# Mutating a minibinder against an Anaerocolumna YmaF family protein

The target, a YmaF family protein from Anaerocolumna: MHLSNLGGSNLSGNNYNKNNNNCSRKQSHTHEYLGSVKVADRDDPHTHRFAGVTGEALPLPNGSHFHELENRTDFFDEHFHLMCTKTGPAISVGNDRHVHFVKGMTSVDDNHCHNFQFATLIEDPIGD

The starting minibinder: QTLDDIYRRYRRRGVQAFEKEGLYLFIFRSRRDDRRARRERRRLARELRRYDYDEDYTIIFELVDDDGNLYQYQQINQ

Backbone model:
């Protein structure tokens, strides 16, 4: 078995890596998000709800950025699913504000998974 | 008419909208006490639900005030 483990960096998308980024780097931004996954499970069609906040911005080669997100859905029909994915690049929505599109699949739990897609909210919905 | 036809028509009318791979985002900007944005969003939602689309899609409506704060949100999955 090949155990190429990158587990030492499983929190590297936020402020928990081996050096404190707050002292030597600027804090970036995050986005709130919410929605429902798509219907799945042929024998018992259902959906789940989710809400959360992304990780901090991570750079893309083209000068744009993306975010990572980890979450779980609500507990419904005696189970829940995990969500672990990356957003697409920033989509400008004017006034120096932007959103991100997200498309992915939940974990397999209770012998099924759900597709989902959504847009994040604007990166600072309370302020300019 | 298709979902893309509706999307393009609303963009031509000045509604901020974005699309990729079956996800459609419509952003309506207005003051919270301006009921025109809420009426327009409801009209669009009725129009979108009226059509039987063959595609897998997701539609998101965001109503934001002049400060950029969200005050109404709706998601439609198919």
């Amino acid at each position: 078995m090949h155990l190429s483990n990158l587990g030492g960096s499983n929190l590297s998308g936020n402020n928990y890596n081996k050096n404190n980024n707050n002292c030597s780097r600027k804090q970036s931004h995050t986005h709130e998000y919410l929605g429902s996954v798509k219907v799945a499970d042929r024998d018992d069609p259902h959906t789940h709800r989710f809400a959360g906040v992304t990780g901090e911005a991570l750079p893309l080669p083209n000068g744009s950025h993306f975010h990572e997100l980890e979450n779980r859905t609500d507990f419904f029909d005696e189970h829940f699913h995990l969500m672990c994915t990356k957003t697409g690049p920033a989509i400008s929505v004017g006034n120096d504000r932007h959103v991100h599109f997200v498309k992915g699949m939940t974990s397999v739990d209770d012998n099924h998974c759900h597709n989902f897609q959504f847009a994040t909210l604007i990166e600072d919905p309370i302020g300019d | 008419q298709t979902l893309d036809d509706i999307y393009r028509r609303y963009r031509r009318r000045g509604v901020q909208a974005f699309e990729k791979e079956g996800l459609y985002l419509f952003i309506f900007r207005s003051r919270r006490d301006d009921r025109r944005a809420r009426r327009e969003r409801r009209r669009l939602a009725r129009e979108l639900r009226r059509y039987d689309y063959d595609e897998d899609y997701t539609i998101i409506f965001e109503l934001v005030d002049d400060d950029g704060n969200l005050y109404q949100y709706q998601q439609i999955n198919q």

All structures here are models, and the effects on binding are estimates that no experiment has tested.

## The binder's tail, strands and loops

How does Q78N affect the bound state? The binder's terminal Q78 hydrogen-bonds through its backbone to target K38. The complex is predicted to be less stable than with the parent, the best design so far, which only an improvement replaces. N78 rests against target S36, but the binder shifts and its Y57 and T58 lose their bonds to K38, probably the greater cost.

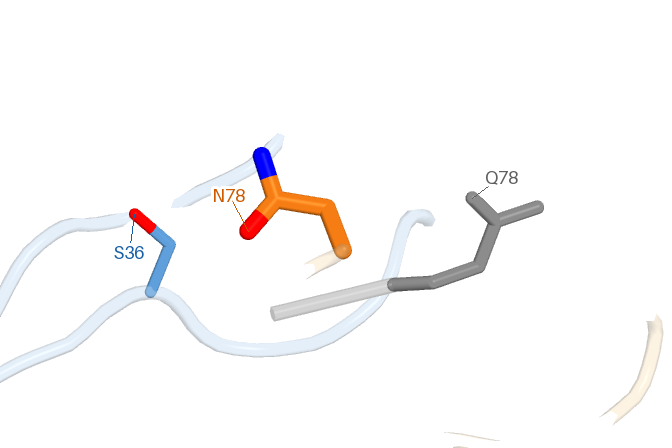
Q78N beside target S36, with the old binder overlaid on the new pose: old side chain gray, new orange, target blue. These views use one predicted model apiece and draw its polar contacts as dashes; the discussion ignores those that don't recur across predictions.

Is E19W, at a first-strand residue that grazes target F101, positive, negative or null for affinity? Strongly negative, the model suggests. W19 finds no lasting contact, the binder moves, and its E21 loses a salt bridge to target K103. The large ring apparently has nothing to bury itself against.

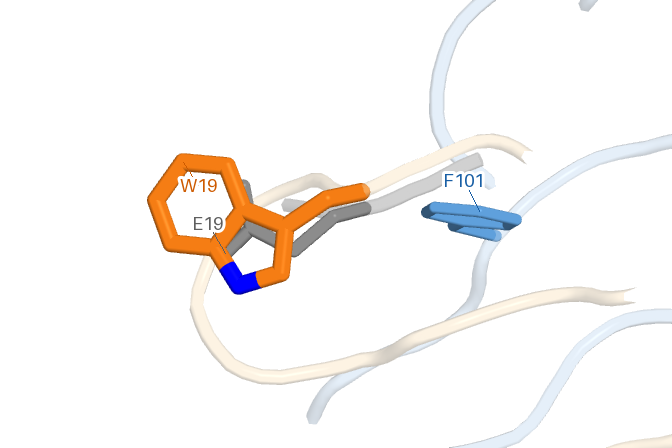
E19W near target F101.

Is E62N worse at binding than the parent? E62, on the third strand, brushes target A119, T120 and L121. Yes, it is predicted to be worse. N62 only skims target I122, and a shift again breaks the bonds from binder Y57 and T58 to target K38, which may explain the loss.

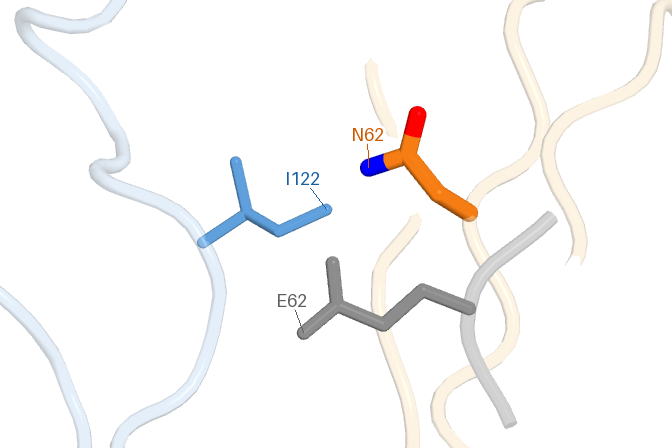
E62N near target I122, with the old binder overlaid on the new pose.

Good or bad for binding: E21M/N69Q? In the binder's loops, E21 pairs with target K103 and bonds to Q117, while N69 shares a backbone hydrogen bond with target P125. Very bad, by prediction. Those links vanish as the pose shifts. Methionine cannot form a salt bridge, though either mutation could be responsible.

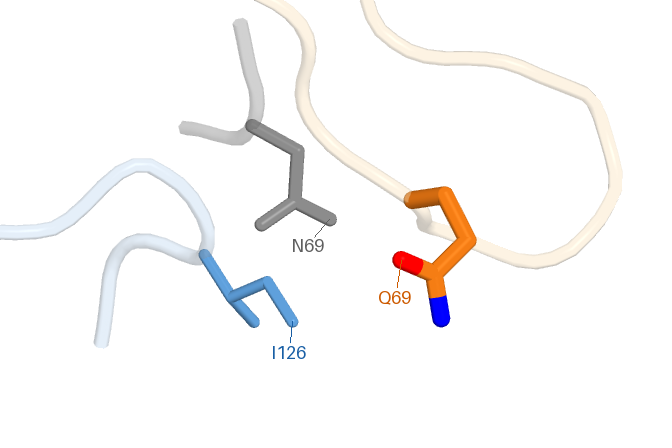
N69Q near target I126, with the old binder overlaid on the new pose.

Would E19K, reversing a charge at the fringe of target F101, make binding worse or better? Better, in the model, and this mutant becomes the parent. K19 still only grazes F101, but binder E62 and Y73 gain hydrogen bonds to the target backbone at I122 and A119. Local contacts do not explain the gain, and losing the negative charge seems insufficient, since E19W did that too.

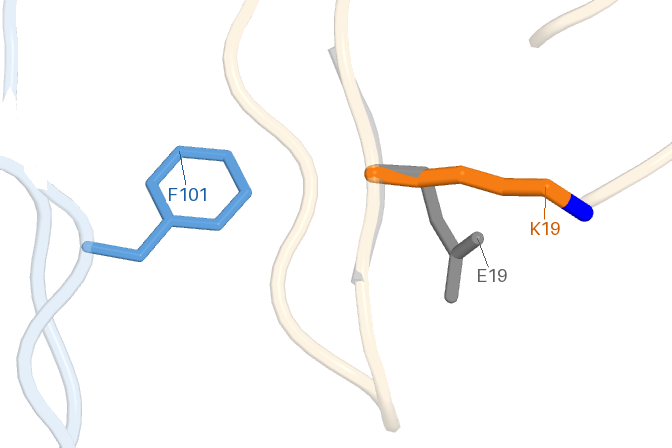
E19K near target F101.

## The face of the binder's sheet

What does I27Y/E62W do to the bound state? Binder I27 lies against target V93, and E62 bonds to the backbone of target I122. The predicted complex is greatly destabilised, with no reliable pose to inspect. Two large rings may simply crowd the interface.

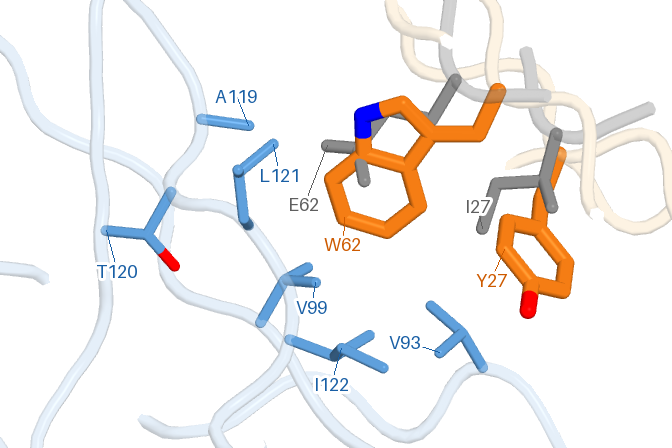
I27Y/E62W with target V93, V99 and A119 through I122.

How does N69Q/Y73T/N77Q rate for affinity? N69 skims target R97. On the fourth strand, Y73 touches target L34 and L121 and bonds to the backbones of L34 and A119, while N77 bonds to target S36 and touches K38. The prediction is strongly negative. Q69 has no lasting contact, T73 keeps only L121 and Q77 only S36. Binder Q75 loosens too, so a weakened fourth strand is a plausible cause.

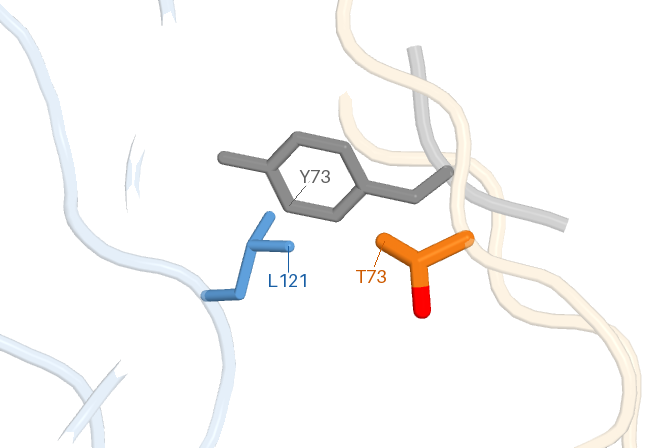
Y73T beside target L121, with the old binder overlaid on the new pose.

Does L23I bind worse than the parent, whose second-strand leucine sits against target F101 and F118? No, predicted binding is about equal, and the parent stays. I23 adds target K103 and Q117, but binder E21 loses its salt bridge, so gains and losses may cancel.

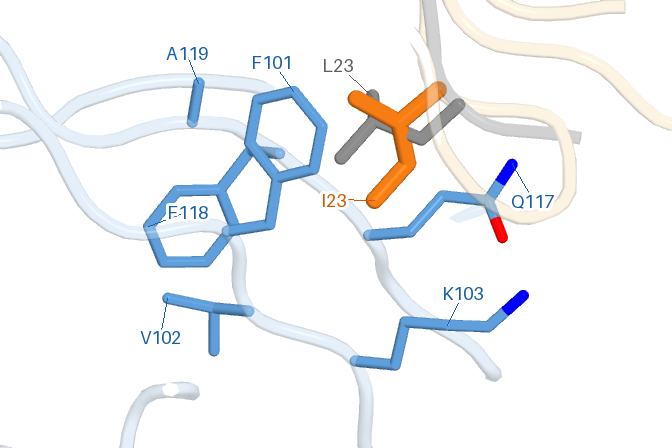
L23I among target F101, K103, Q117 and F118.

Is L23I/E62M/L70T good or bad for binding? Besides L23, it replaces E62, bonded to target I122, and loop residue L70, which leans on target L121. Good, the model says, and all three mutations carry forward. M62 takes over packing against L121 as T70 withdraws, and binder V64 reaches I122. Since L23I alone was neutral, the other mutations probably contribute, perhaps by better matching this hydrophobic loop.

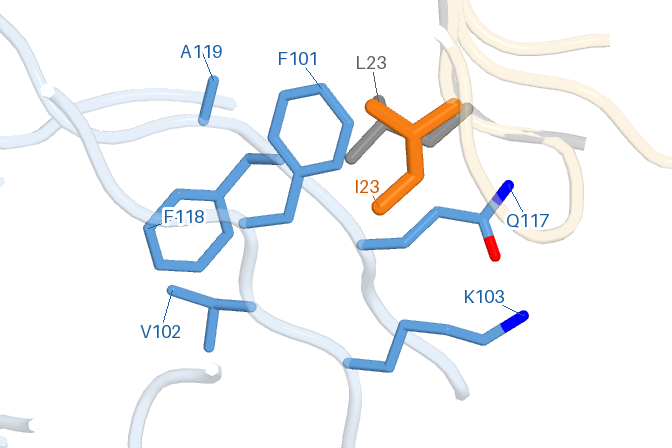
L23I within the triple mutant, beside target F101, K103 and Q117.

Would E21L/T58N weaken or strengthen binding? E21 now bonds through its backbone to target K103, and third-strand T58 hydrogen-bonds to target K38 and Q117. It is expected to weaken it. L21 touches K103 and N58 keeps both partners, but binder D56 loses its salt bridge to K38, which may outweigh what is kept.

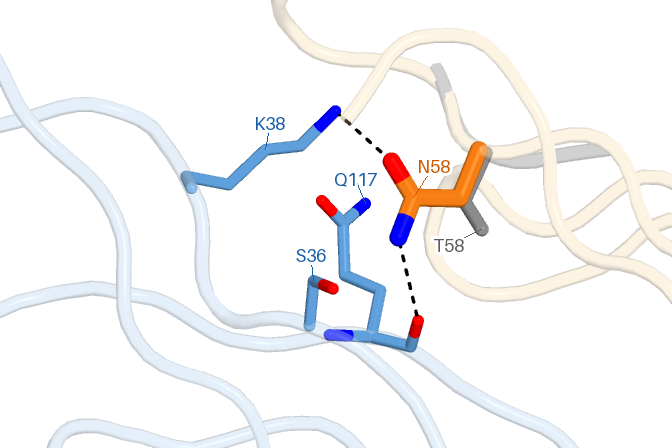
T58N with target S36, K38 and Q117.

How does the bound state respond to I27M/I60K? I27 touches target V93, and third-strand I60 lies against target F118 and A119. It is strongly destabilised in the model. M27 adds target I122, while K60 bonds to the backbone of target L34 and leaves A119. Placing a charge in a hydrophobic patch is a likely penalty, though neither mutation is tested alone.

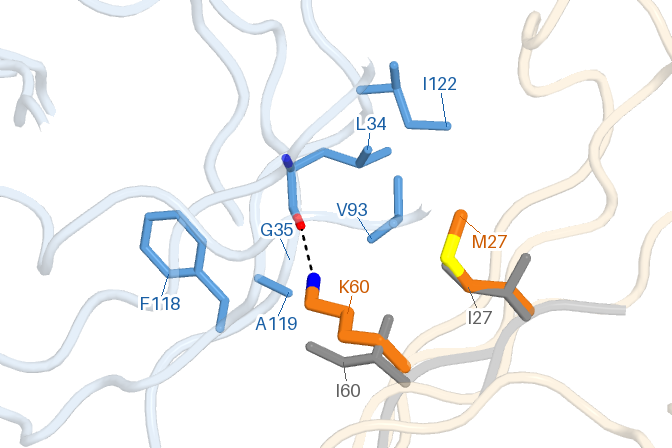
I27M/I60K with target L34, V93, F118, A119 and I122.

## The fourth strand and its surroundings

Positive, negative or null for affinity: G22S/Q75R/Q78E? The backbones of G22 and Q78 bond to target Q117 and K38, respectively. Q75 rests on target G35 and bonds to the backbones of S36 and Q117. Sharply negative, as computed. S22 adds a bond to Q117, but the binder shifts and R75 and E78 lose steady contact. Arginine probably cannot replace glutamine's amide, which both donates and accepts hydrogen bonds.

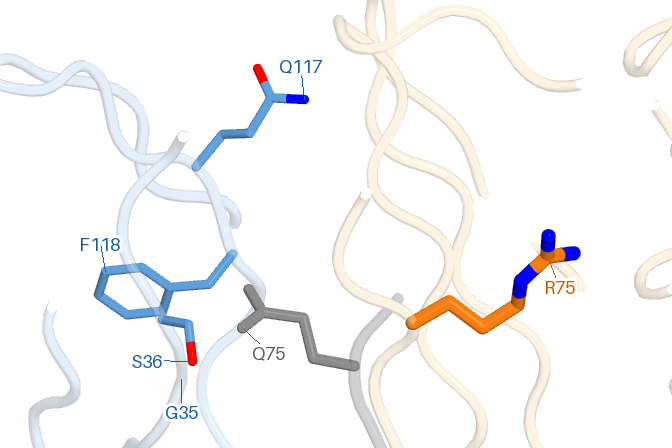
Q75R with target G35, S36, Q117 and F118.

Is E21Q/L25I/Y73F a poorer binder than the parent? E21 bonds to target K103, second-strand L25 touches target F101, and Y73 bonds to target L34 and A119. Yes, it is predicted to be much poorer. I25 gains A119, but Q21 loses its bond, and F73 keeps its packing without the hydrogen bonds. The missing tyrosine hydroxyl is a reasonable suspect.

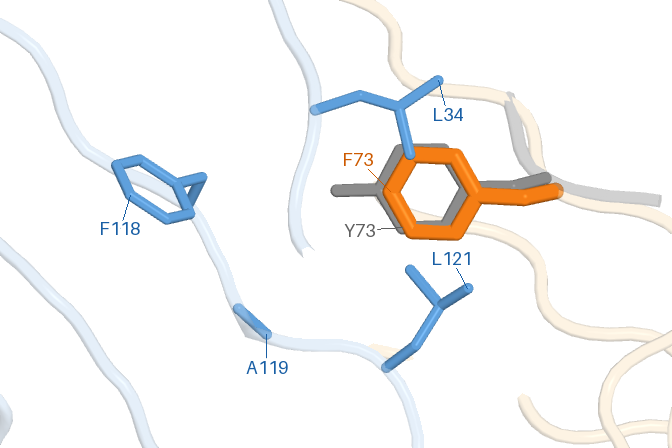
Y73F with target L34, F118, A119 and L121.

Is K19W/V64Y good or bad for binding? K19 grazes target F101, and third-strand V64 touches target I122. Very bad, according to the model. Y64 keeps I122 and bonds to the backbone of target V93, while binder Q16 and R29 lose contacts there. Tyrosine may displace them, but W19 gains nothing and has already fared badly alone.

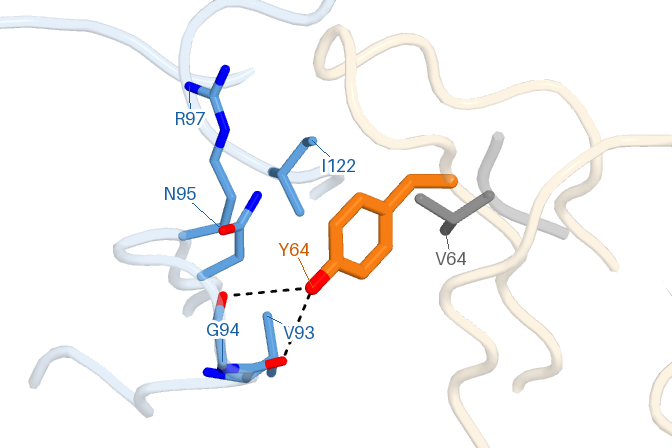
V64Y with target V93, G94, N95, R97 and I122.

## Around target Q117 and K38

Would I23S, replacing a side chain that touches target F101, K103 and Q117, make binding worse or better? Neither, by prediction, so I23 stays. Serine still meets F101 and hydrogen-bonds to Q117, perhaps offsetting the bonds to Q117 that binder G22 and T58 lose.

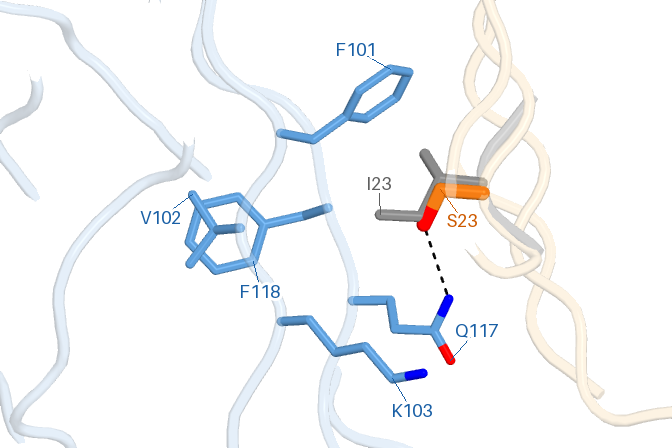
I23S with target F101, K103 and Q117.

What is the impact of K20W/T58L/Q75S on the bound state? First-strand K20 touches target F101, T58 bonds to target K38 and Q117, and Q75 bridges target S36 and Q117. The modelled complex is heavily destabilised. W20 adds target K103, but L58 keeps only its packing against Q117, and S75 loses steady contact. Leucine has no hydroxyl and serine is probably too short, so the polar network seems to unravel.

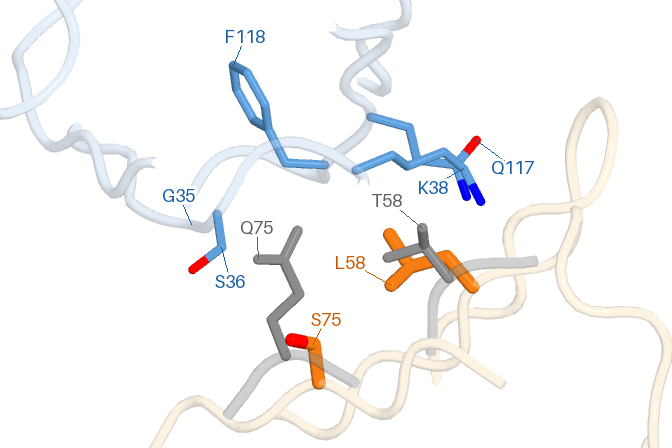
T58L/Q75S with target G35, S36, K38 and Q117.

How does I23A rate for affinity, trimming the isoleucine that meets target F101, K103 and Q117? Null, the model suggests, and the parent is kept. A23 retains only F101, while binder F18 also settles against that ring and E21 regains its salt bridge. Bulk at position 23 appears dispensable.

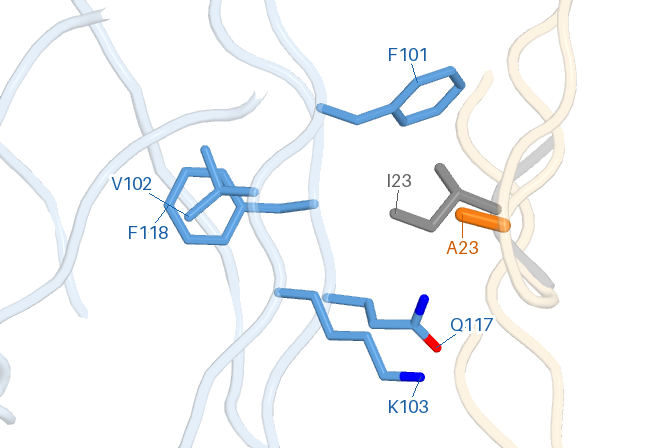
I23A with target F101, K103 and Q117.

Is Q72N/Q78N worse at binding than the parent? Fourth-strand Q72 has no lasting target contact, and Q78 bonds through its backbone to target K38. No, it is predicted to be better, and both mutations are kept. N72 stays clear of the target and N78 only skims K38, but binder M62 moves onto target I122, and the backbones of binder D67 and G68 bond to target R97. The benefit looks indirect. Since Q78N hurt the starting design, it may depend on Q72N or the intervening mutations.

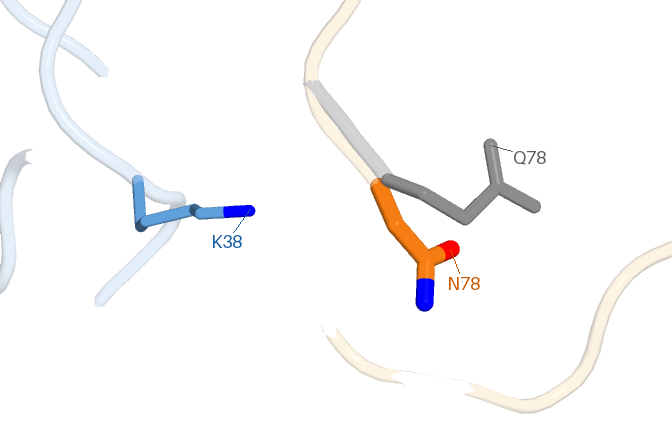
Q78N near target K38.

## What the target wants

The best design carries E19K/L23I/E62M/L70T/Q72N/Q78N and is predicted to bind far better than the starting one.

Its sequence: QTLDDIYRRYRRRGVQAFKKEGIYLFIFRSRRDDRRARRERRRLARELRRYDYDEDYTIIFMLVDDDGNTYNYQQINN

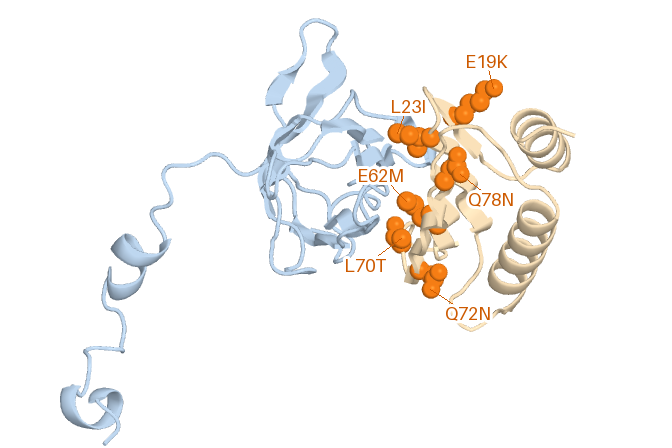
The whole final complex, with the target pale blue, the binder pale orange and the mutated side chains as orange spheres.

The predictions favor a binder that combines hydrogen bonds with a close-fitting hydrophobic face. Binder Y73, Q75 and N77 offer a hydroxyl and amides to the target backbone at A119, Q117 and S36. Binder D56, T58 and the backbone of Y57 hold target K38 through charge and hydrogen bonding. Every mutant that changes position 58, 73 or 75 fares worse, although each also carries other mutations.

On the hydrophobic face, binder F18 and I27 cover target V93, binder L25 and K20 meet target F101, and binder I60 lies against target F118 and A119. Near target I122, the models favor moderate nonpolar side chains, M62 and V64, accompanied by T70. Binder position 19 does best with lysine among the residues tried, and E21 seems worth keeping, while position 23 accepts leucine, isoleucine, serine or alanine.

The predictions argue against tryptophan at binder position 19. More tentatively, they disfavor large aromatics at 27, 62 and 64, a charge at 60, and trading the fourth strand's hydrogen bonds for extra packing elsewhere.